# Shaping an antibody against a yippee-like protein

The starting design is an antibody Fv, made of VH and VL domains, that sits against a short helix and the neighbouring loops and strands of Protein yippee-like from Brassicaceae. All structures and binding outcomes here come from computation rather than experiment.

Target sequence, possibly a single domain: MGESKTLPKYFYLISKKFVGASGAAFMFSQAMNVVVGPKIGRKLLTGSYVVEDVMCSKCGEKLGWKYVETFNLKQRYKEGMFVIEKLKLTKKY

Starting design: VH: EVQLVESGGGLVQPGGSLRLSCAASGFTFTDYFIHWVRQSPGKGLEWVARIYPKFLTTRYADSVKGRFTISADTSKNTAYLQMNSLRAEDTAIYYCSRASPKSDLGFDYWGQGTLVTVSS VL: DIQMTQSPILLSASVGDRVTITCRASQDVQDQVAWYQQRTNGSPRLLIYSASNLYSGVPSRFSGSRSGTDFTLTISSLQPEDIADYYCQQLYRSRTTFGAGTKVEIK

Predicted starting complex, target first:
Amino acid sequence: MGESKTLPKYFYLISKKFVGASGAAFMFSQAMNVVVGPKIGRKLLTGSYVVEDVMCSKCGEKLGWKYVETFNLKQRYKEGMFVIEKLKLTKKY
Amino acid sequence: EVQLVESGGGLVQPGGSLRLSCAASGFTFTDYFIHWVRQSPGKGLEWVARIYPKFLTTRYADSVKGRFTISADTSKNTAYLQMNSLRAEDTAIYYCSRASPKSDLGFDYWGQGTLVTVSS
Amino acid sequence: DIQMTQSPILLSASVGDRVTITCRASQDVQDQVAWYQQRTNGSPRLLIYSASNLYSGVPSRFSGSRSGTDFTLTISSLQPEDIADYYCQQLYRSRTTFGAGTKVEIK
Repeated sequence: MGESKTLPKYFYLISKKFVGASGAAFMFSQAMNVVVGPKIGRKLLTGSYVVEDVMCSKCGEKLGWKYVETFNLKQRYKEGMFVIEKLKLTKKY
Repeated sequence: EVQLVESGGGLVQPGGSLRLSCAASGFTFTDYFIHWVRQSPGKGLEWVARIYPKFLTTRYADSVKGRFTISADTSKNTAYLQMNSLRAEDTAIYYCSRASPKSDLGFDYWGQGTLVTVSS
Repeated sequence: DIQMTQSPILLSASVGDRVTITCRASQDVQDQVAWYQQRTNGSPRLLIYSASNLYSGVPSRFSGSRSGTDFTLTISSLQPEDIADYYCQQLYRSRTTFGAGTKVEIK
């Protein structure tokens, strides 16, 4: 109902092969009812990235991150994608 | 063979609009970024926008953000550049090109370009 | 944005000459630089990718190199068909940028 309209929703699952702070994480191309934090640098084994933390727009709970910039051509496809921790997903994803 | 063919250029007055098309063939359209790059005597080659048709994610140069919209129709293997609020400095030859999002190659194929002239 | 400062703007040389075009990035771009040729009335043509790799079908007289943020395109023996404009491009950031170009002409 109106409450489900304000919960985070995620569309176009791309991969279940990511790992976040709480364990397994899924990549999606779209997310609704989220807000993003400041741009921060993050170094991983696959390269450096600029990311934004992704939070629920209603309650502020941290859900995952959004890739903003990549500095490795082989990772460029990640730009604009949302990685959401599995434990944070709702039934409606 | 890989081909990219631009169309939709023409003469338009300042403040006007045009839609460019980039028809692709000879490769899997959804596997590549499609870029628009423009060339003018004053600014040389200038990247404008990209789309990844697989996920419809986009990026824009600051000079066109808010005025131009890149889109794609995967059923037609065609990318589009909707250009609104055109200015004299948007006058250029507009090329589309492709790049693999998973390789270290540059922009390996380019179309022949379409001329956009913004003039009173 | 990352600036790619290309020099010279104009290069006049004779057939058979070794010609060198340089490009300096305003910050580290690793090897993420490509070089393009554009003949009169033509579209850009990829020559070199990842700073030093020759693209398929490009004559072996073309080569690229990197020293830090300095990138070089070399034509070991200039041919008449090499009369063109040449551009460098950084692809390190998604907001890719080009050098201003070098016109190569025959004396």

Numbering is sequential along each chain, and binder residues carry a VH or VL label. VL CDR-L3 lies along the target's F71, L73 and R76, while VH F33 and VH Y52 meet Y77. VH F55 covers I14, S29 and M81, and VH R50 forms a salt bridge with E79.

Each variant is built on and compared with the reference, the best design so far.

## The helix and the loop before it

What does a hydroxyl do in VH F33Y? The original CDR-H1 phenylalanine rests against the target's R76 and Y77.

Result: The substitution is predicted to be neutral, so the starting design remains the reference. Tyrosine keeps those contacts and hydrogen-bonds to the backbone of L73 and Y77. VL S94 gains contact with R76, while VH F55 loses S29. Extra hydrogen bonds need not pay, perhaps because they replace bonds to water.

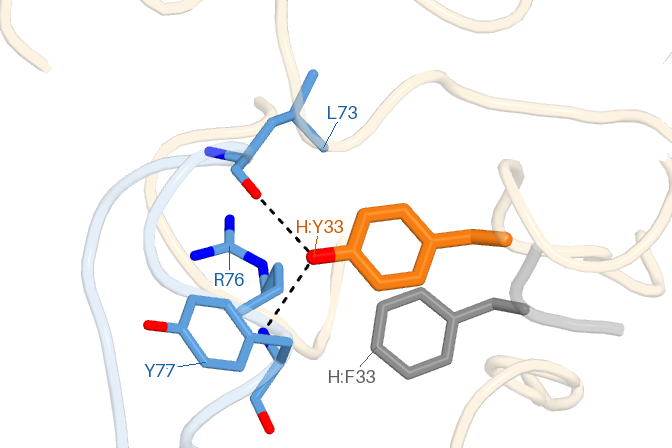
VH F33Y beside target L73, R76 and Y77, with the old side chain gray, the new one orange and target residues blue. The close-ups each come from a single predicted structure, whose polar contacts are dashed; the text follows the consensus of the predictions, so the two can differ.

How does VH G106P/VL L91V fare? The CDR-H3 glycine has no lasting contact with the target. The leucine touches L73 and hydrogen-bonds to R76 through its own backbone.

Result: This pair is predicted to be strongly beneficial and becomes the reference. Valine preserves the leucine's contacts, and proline now also meets L73. Elsewhere, VH D104 gains a salt bridge with K74, and VL Q32 a hydrogen bond to the L73 backbone. Proline may stiffen the loop while the smaller valine makes room, but their contributions cannot be separated.

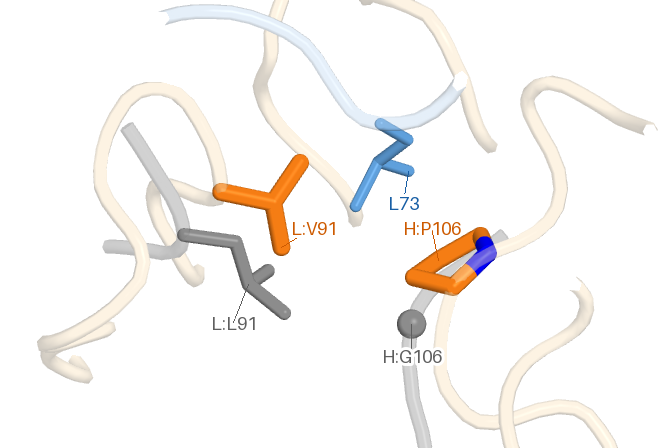
VH G106P and VL L91V around target L73.

What follows from VL Y92E/R93W? Both original residues touch the target's F71. The tyrosine's backbone also bonds to R76, and the arginine pairs with E69.

Result: The combination is predicted to be strongly deleterious and is dropped. The variant cannot be placed reliably on the target, so there are no new contacts to interpret. An acid may suit the F71 ring poorly, or tryptophan may be too bulky.

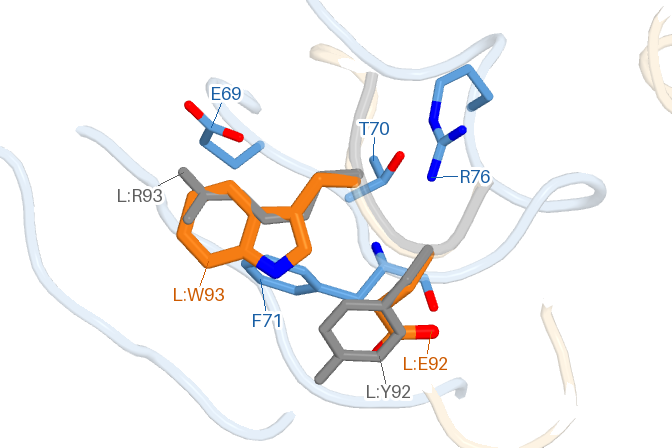
VL Y92E/R93W with target E69, T70, F71 and R76.

What about VH P101Y/P106A? These CDR-H3 prolines lie against the target's Y77 and L73, respectively.

Result: Replacing them is predicted to be strongly deleterious, and the reference keeps both. The variant's position on the target becomes uncertain. Proline restricts backbone rotation, so the loop may have lost a useful shape, though crowding by tyrosine is also possible.

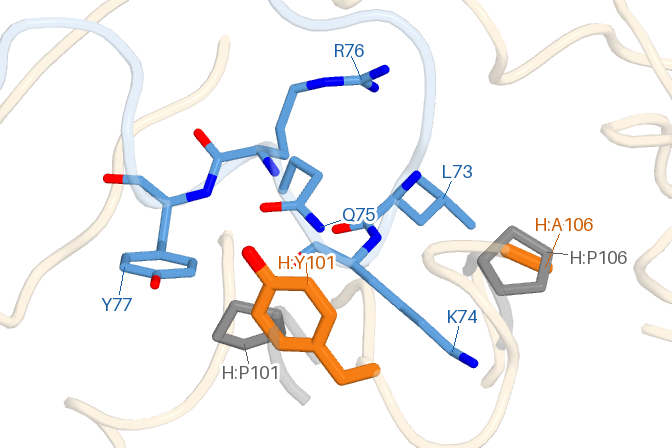
VH P101Y/P106A, overlaid on the earlier design's pose, near target L73, K74, Q75, R76 and Y77.

How do the charge changes in VH S100E/VL R93V play out? The serine makes no persistent target contact, while the arginine touches F71 and forms a salt bridge with E69.

Result: Together they are predicted to be beneficial, and both enter the reference. Valine retains F71 but gives up the salt bridge, and glutamate, like serine, does not steadily engage the target. The contacts do not explain the gain. A compact nonpolar group may suit F71, or the lower net charge may help near K74 and R76.

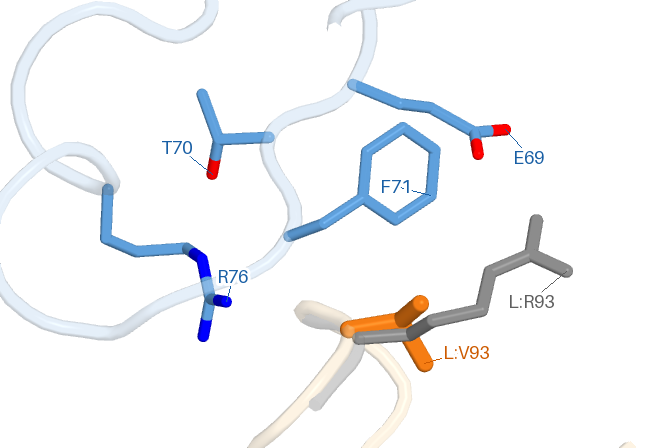
VL R93V with target E69, T70, F71 and R76.

What happens with VL Y92M alone? The tyrosine lies against F71 and uses its backbone to bond to R76.

Result: Methionine is predicted to be neutral, so tyrosine stays. Both interactions survive, and a backbone-to-backbone hydrogen bond with N72 appears, along with a bond from VL Q32 to the F71 backbone. The ring seems dispensable, plausibly because the hydrogen bonding here relies on main-chain atoms.

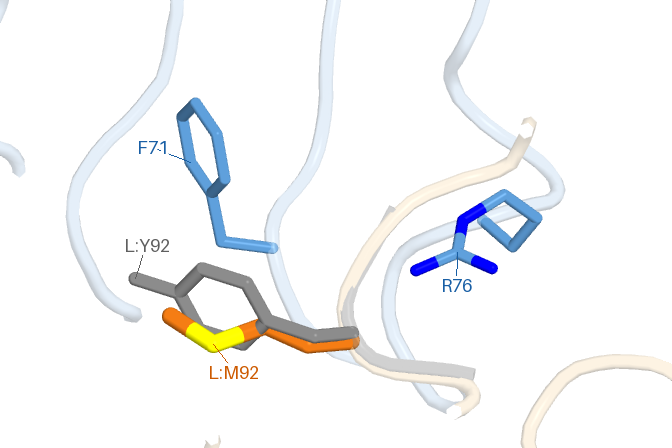
VL Y92M beside target F71 and R76.

## The strands and the edge of the helix

What does a longer, charged side chain do in VH T57K? This CDR-H2 threonine touches the target's M81.

Result: Lysine is predicted to be beneficial and joins the reference. It lies against S29 and M81 and hydrogen-bonds to the backbone of S29 and G80, while VH Y52 gains contact with M81. Lysine probably fits because its hydrocarbon stem can cover nonpolar surface while its amino group reaches backbone carbonyls.

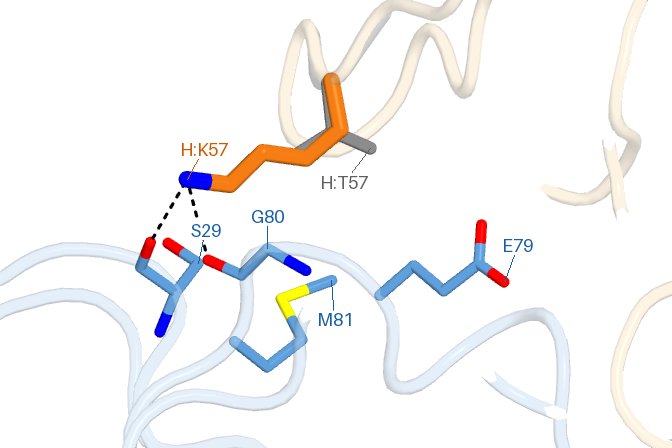
VH T57K with target S29, E79, G80 and M81.

How does VH R59Y/S103T compare? The arginine bonds to the V68 backbone and, in this reference, forms salt bridges with E69 and E79. The serine only grazes L73 and K74.

Result: The predicted effect is neutral, and neither substitution is kept. Tyrosine rests on E79 and bonds to the backbone of E79 and G80, while threonine makes a backbone-to-backbone bond with K74. These interactions may offset the ones arginine provided.

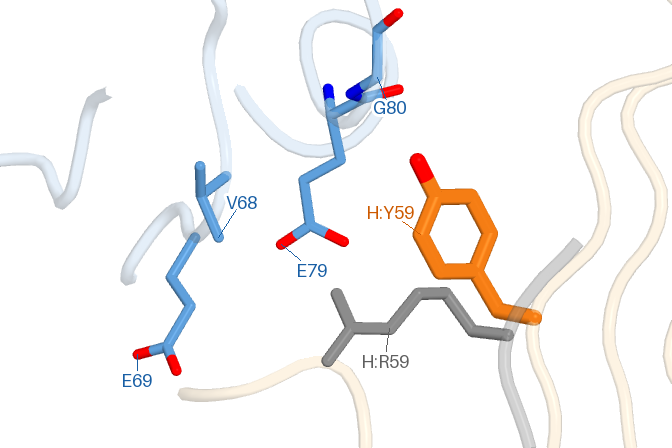
VH R59Y with target V68, E69, E79 and G80.

What is the effect of VH D104P? The aspartate both leans on the target's K74 and forms a salt bridge with it.

Result: This change is also predicted to be neutral, leaving aspartate in place. Proline still touches K74 but cannot pair with its charge. The salt bridge may be worth little, or added loop rigidity may compensate for its loss.

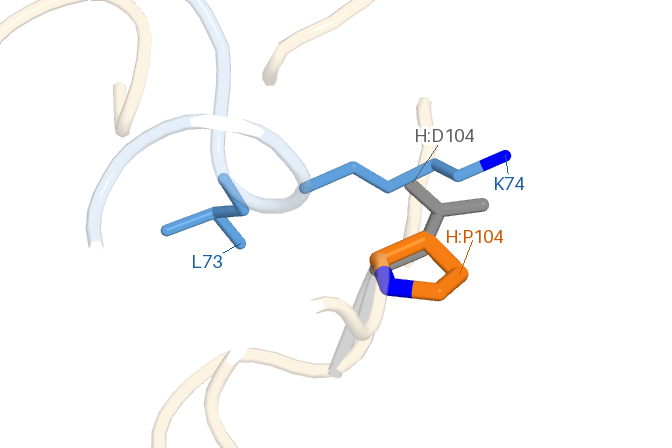
VH D104P near target L73 and K74.

What comes of VH K57M/VL S94Y? The lysine touches S29 and M81 and bonds to the S29 and G80 backbone. The serine hydrogen-bonds to R76 and E79.

Result: The pair is predicted to be deleterious and is set aside. Methionine contacts S29, G80 and M81 without hydrogen bonding, and tyrosine lies against E69 instead of bonding to R76 and E79. VL V93 gains a backbone bond to R76. The lost polar interactions probably account for the decline, although either site could be responsible.

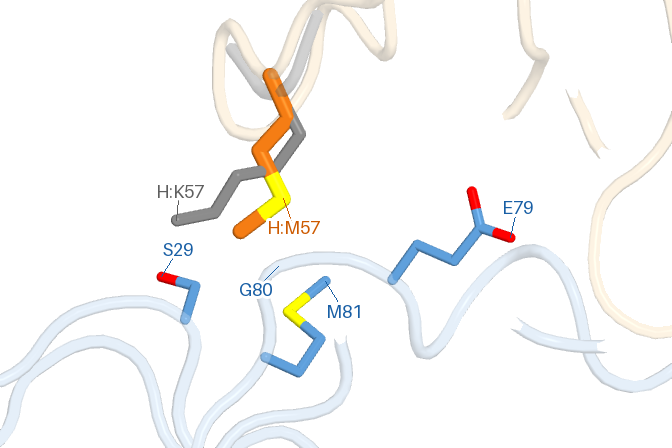
VH K57M with target S29, E79, G80 and M81.

## Aromatic contacts and the rim

How is a smaller, more polar ring received in VH F33H? The phenylalanine sits against R76 and Y77.

Result: Histidine is predicted to be neutral and is not adopted. It touches the same residues. Taken with the tyrosine variant, this suggests that several flat rings serve about equally well here.

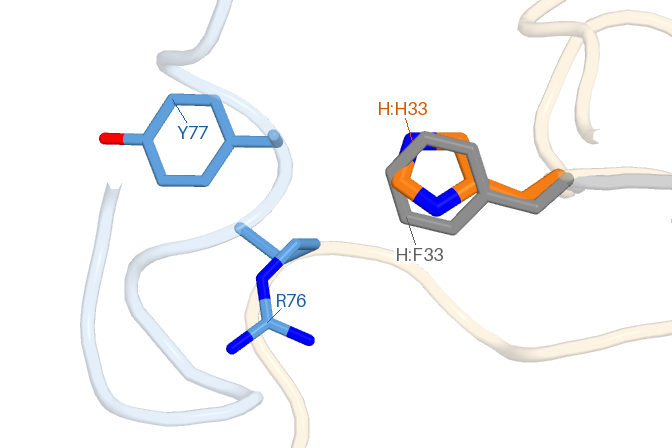
VH F33H beside target R76 and Y77.

What does VH F55S/D104Y do? The phenylalanine now spans Y12, I14, S29 and M81, and the aspartate pairs with K74.

Result: These substitutions are predicted to be strongly deleterious, so the reference stands. No dependable binding arrangement emerges. Since proline was tolerated at VH 104, losing the salt bridge is an unlikely sole cause. Serine may leave the hydrophobic patch uncovered, or tyrosine may crowd the helix.

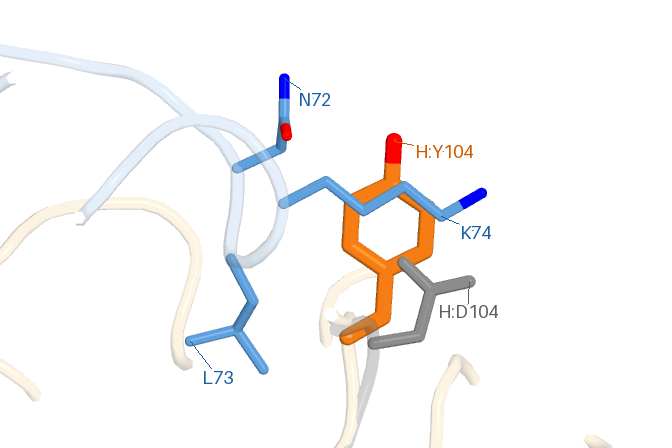
VH D104Y, overlaid on the earlier design's pose, near target N72, L73 and K74.

Where does VH L105I/VL Q32T lead? The leucine only brushes L73. The CDR-L1 glutamine contacts N72 and bonds to the L73 backbone.

Result: The pair is predicted to be neutral and is not carried forward. Isoleucine stays at the margin of L73, and the shorter threonine keeps N72 but loses the hydrogen bond. That bond appears to be optional.

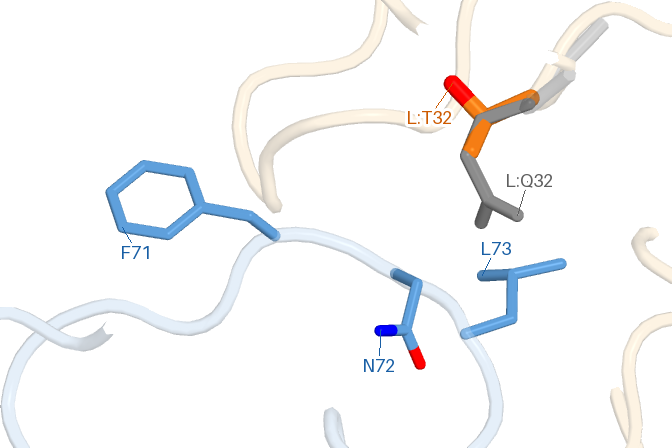
VL Q32T with target F71, N72 and L73.

What changes with VH F55Y? The original ring covers Y12, I14, S29 and M81.

Result: A neutral effect is predicted, and phenylalanine remains. Tyrosine covers the same residues and makes no new hydrogen bond to the target, so the shared ring probably does the work.

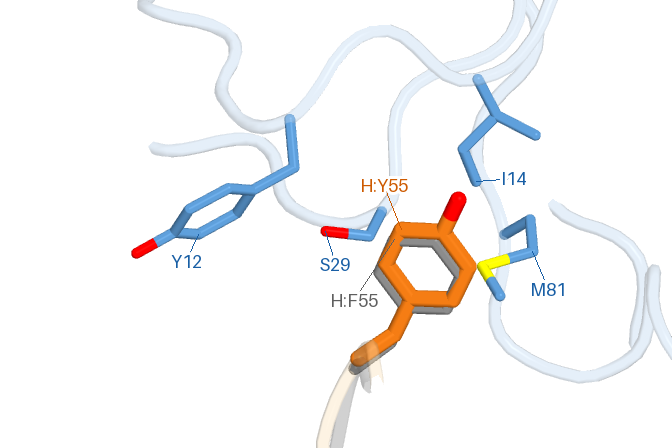
VH F55Y against target Y12, I14, S29 and M81.

How does a positive charge fare in VL Y92R? The tyrosine touches F71, and in this reference its backbone bonds to both N72 and R76.

Result: Arginine is predicted to be neutral, and the reference is unchanged. It keeps the F71 contact and the R76 bond, trading the N72 bond for one to the F71 backbone. Like methionine, it seems long enough to stand in for the ring.

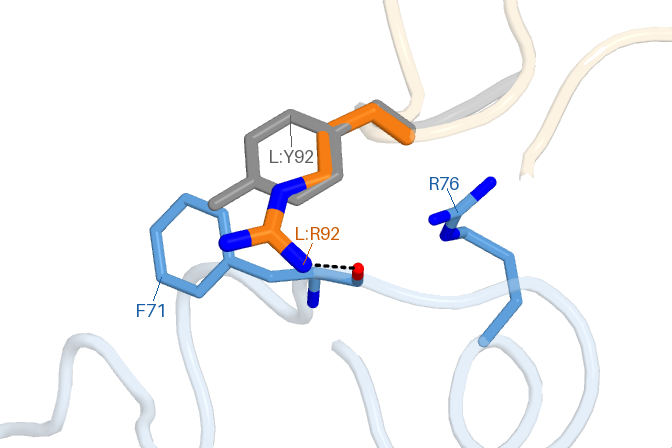
VL Y92R beside target F71 and R76.

## What the target wants

The best design overall carries VH T57K/S100E/G106P and VL L91V/R93V. It is predicted to be a large improvement on the start, with a confidently modelled interface.

Final design: VH: EVQLVESGGGLVQPGGSLRLSCAASGFTFTDYFIHWVRQSPGKGLEWVARIYPKFLKTRYADSVKGRFTISADTSKNTAYLQMNSLRAEDTAIYYCSRAEPKSDLPFDYWGQGTLVTVSS VL: DIQMTQSPILLSASVGDRVTITCRASQDVQDQVAWYQQRTNGSPRLLIYSASNLYSGVPSRFSGSRSGTDFTLTISSLQPEDIADYYCQQVYVSRTTFGAGTKVEIK

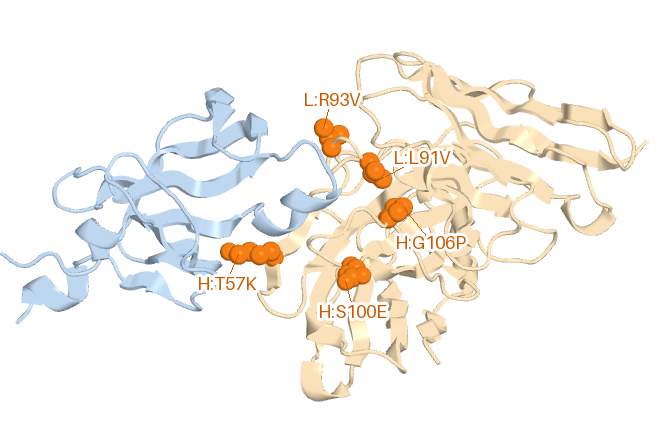
The final complex, with the target pale blue, the binder pale orange and side chains that differ from the start as orange spheres.

At the helix, the predictions favor compact nonpolar side chains around the target's L73, supplied together by VH P106 and VL V91. R76 and Y77 accept phenylalanine, tyrosine or histidine at VH 33. F71 accepts tyrosine, methionine or arginine at VL 92, with valine beside it at VL 93, while the CDR-L3 backbone bonds to R76.

Across the strands, they favor an aromatic ring at VH 55 over Y12, I14 and M81, and lysine at VH 57 to reach the S29 and G80 backbone. The small, polar VL S94 bridges R76 and E79, and VH R50 pairs with E79. The salt bridges from VH R59 and VH D104 look replaceable.

The predictions argue against replacing both CDR-H3 prolines, placing glutamate and tryptophan at VL 92 and 93, shrinking VH 55 while enlarging VH 104, or giving up the hydrogen bonds at VH 57 and VL 94 together. Each warning applies to the pair as tested, since neither member was tried alone.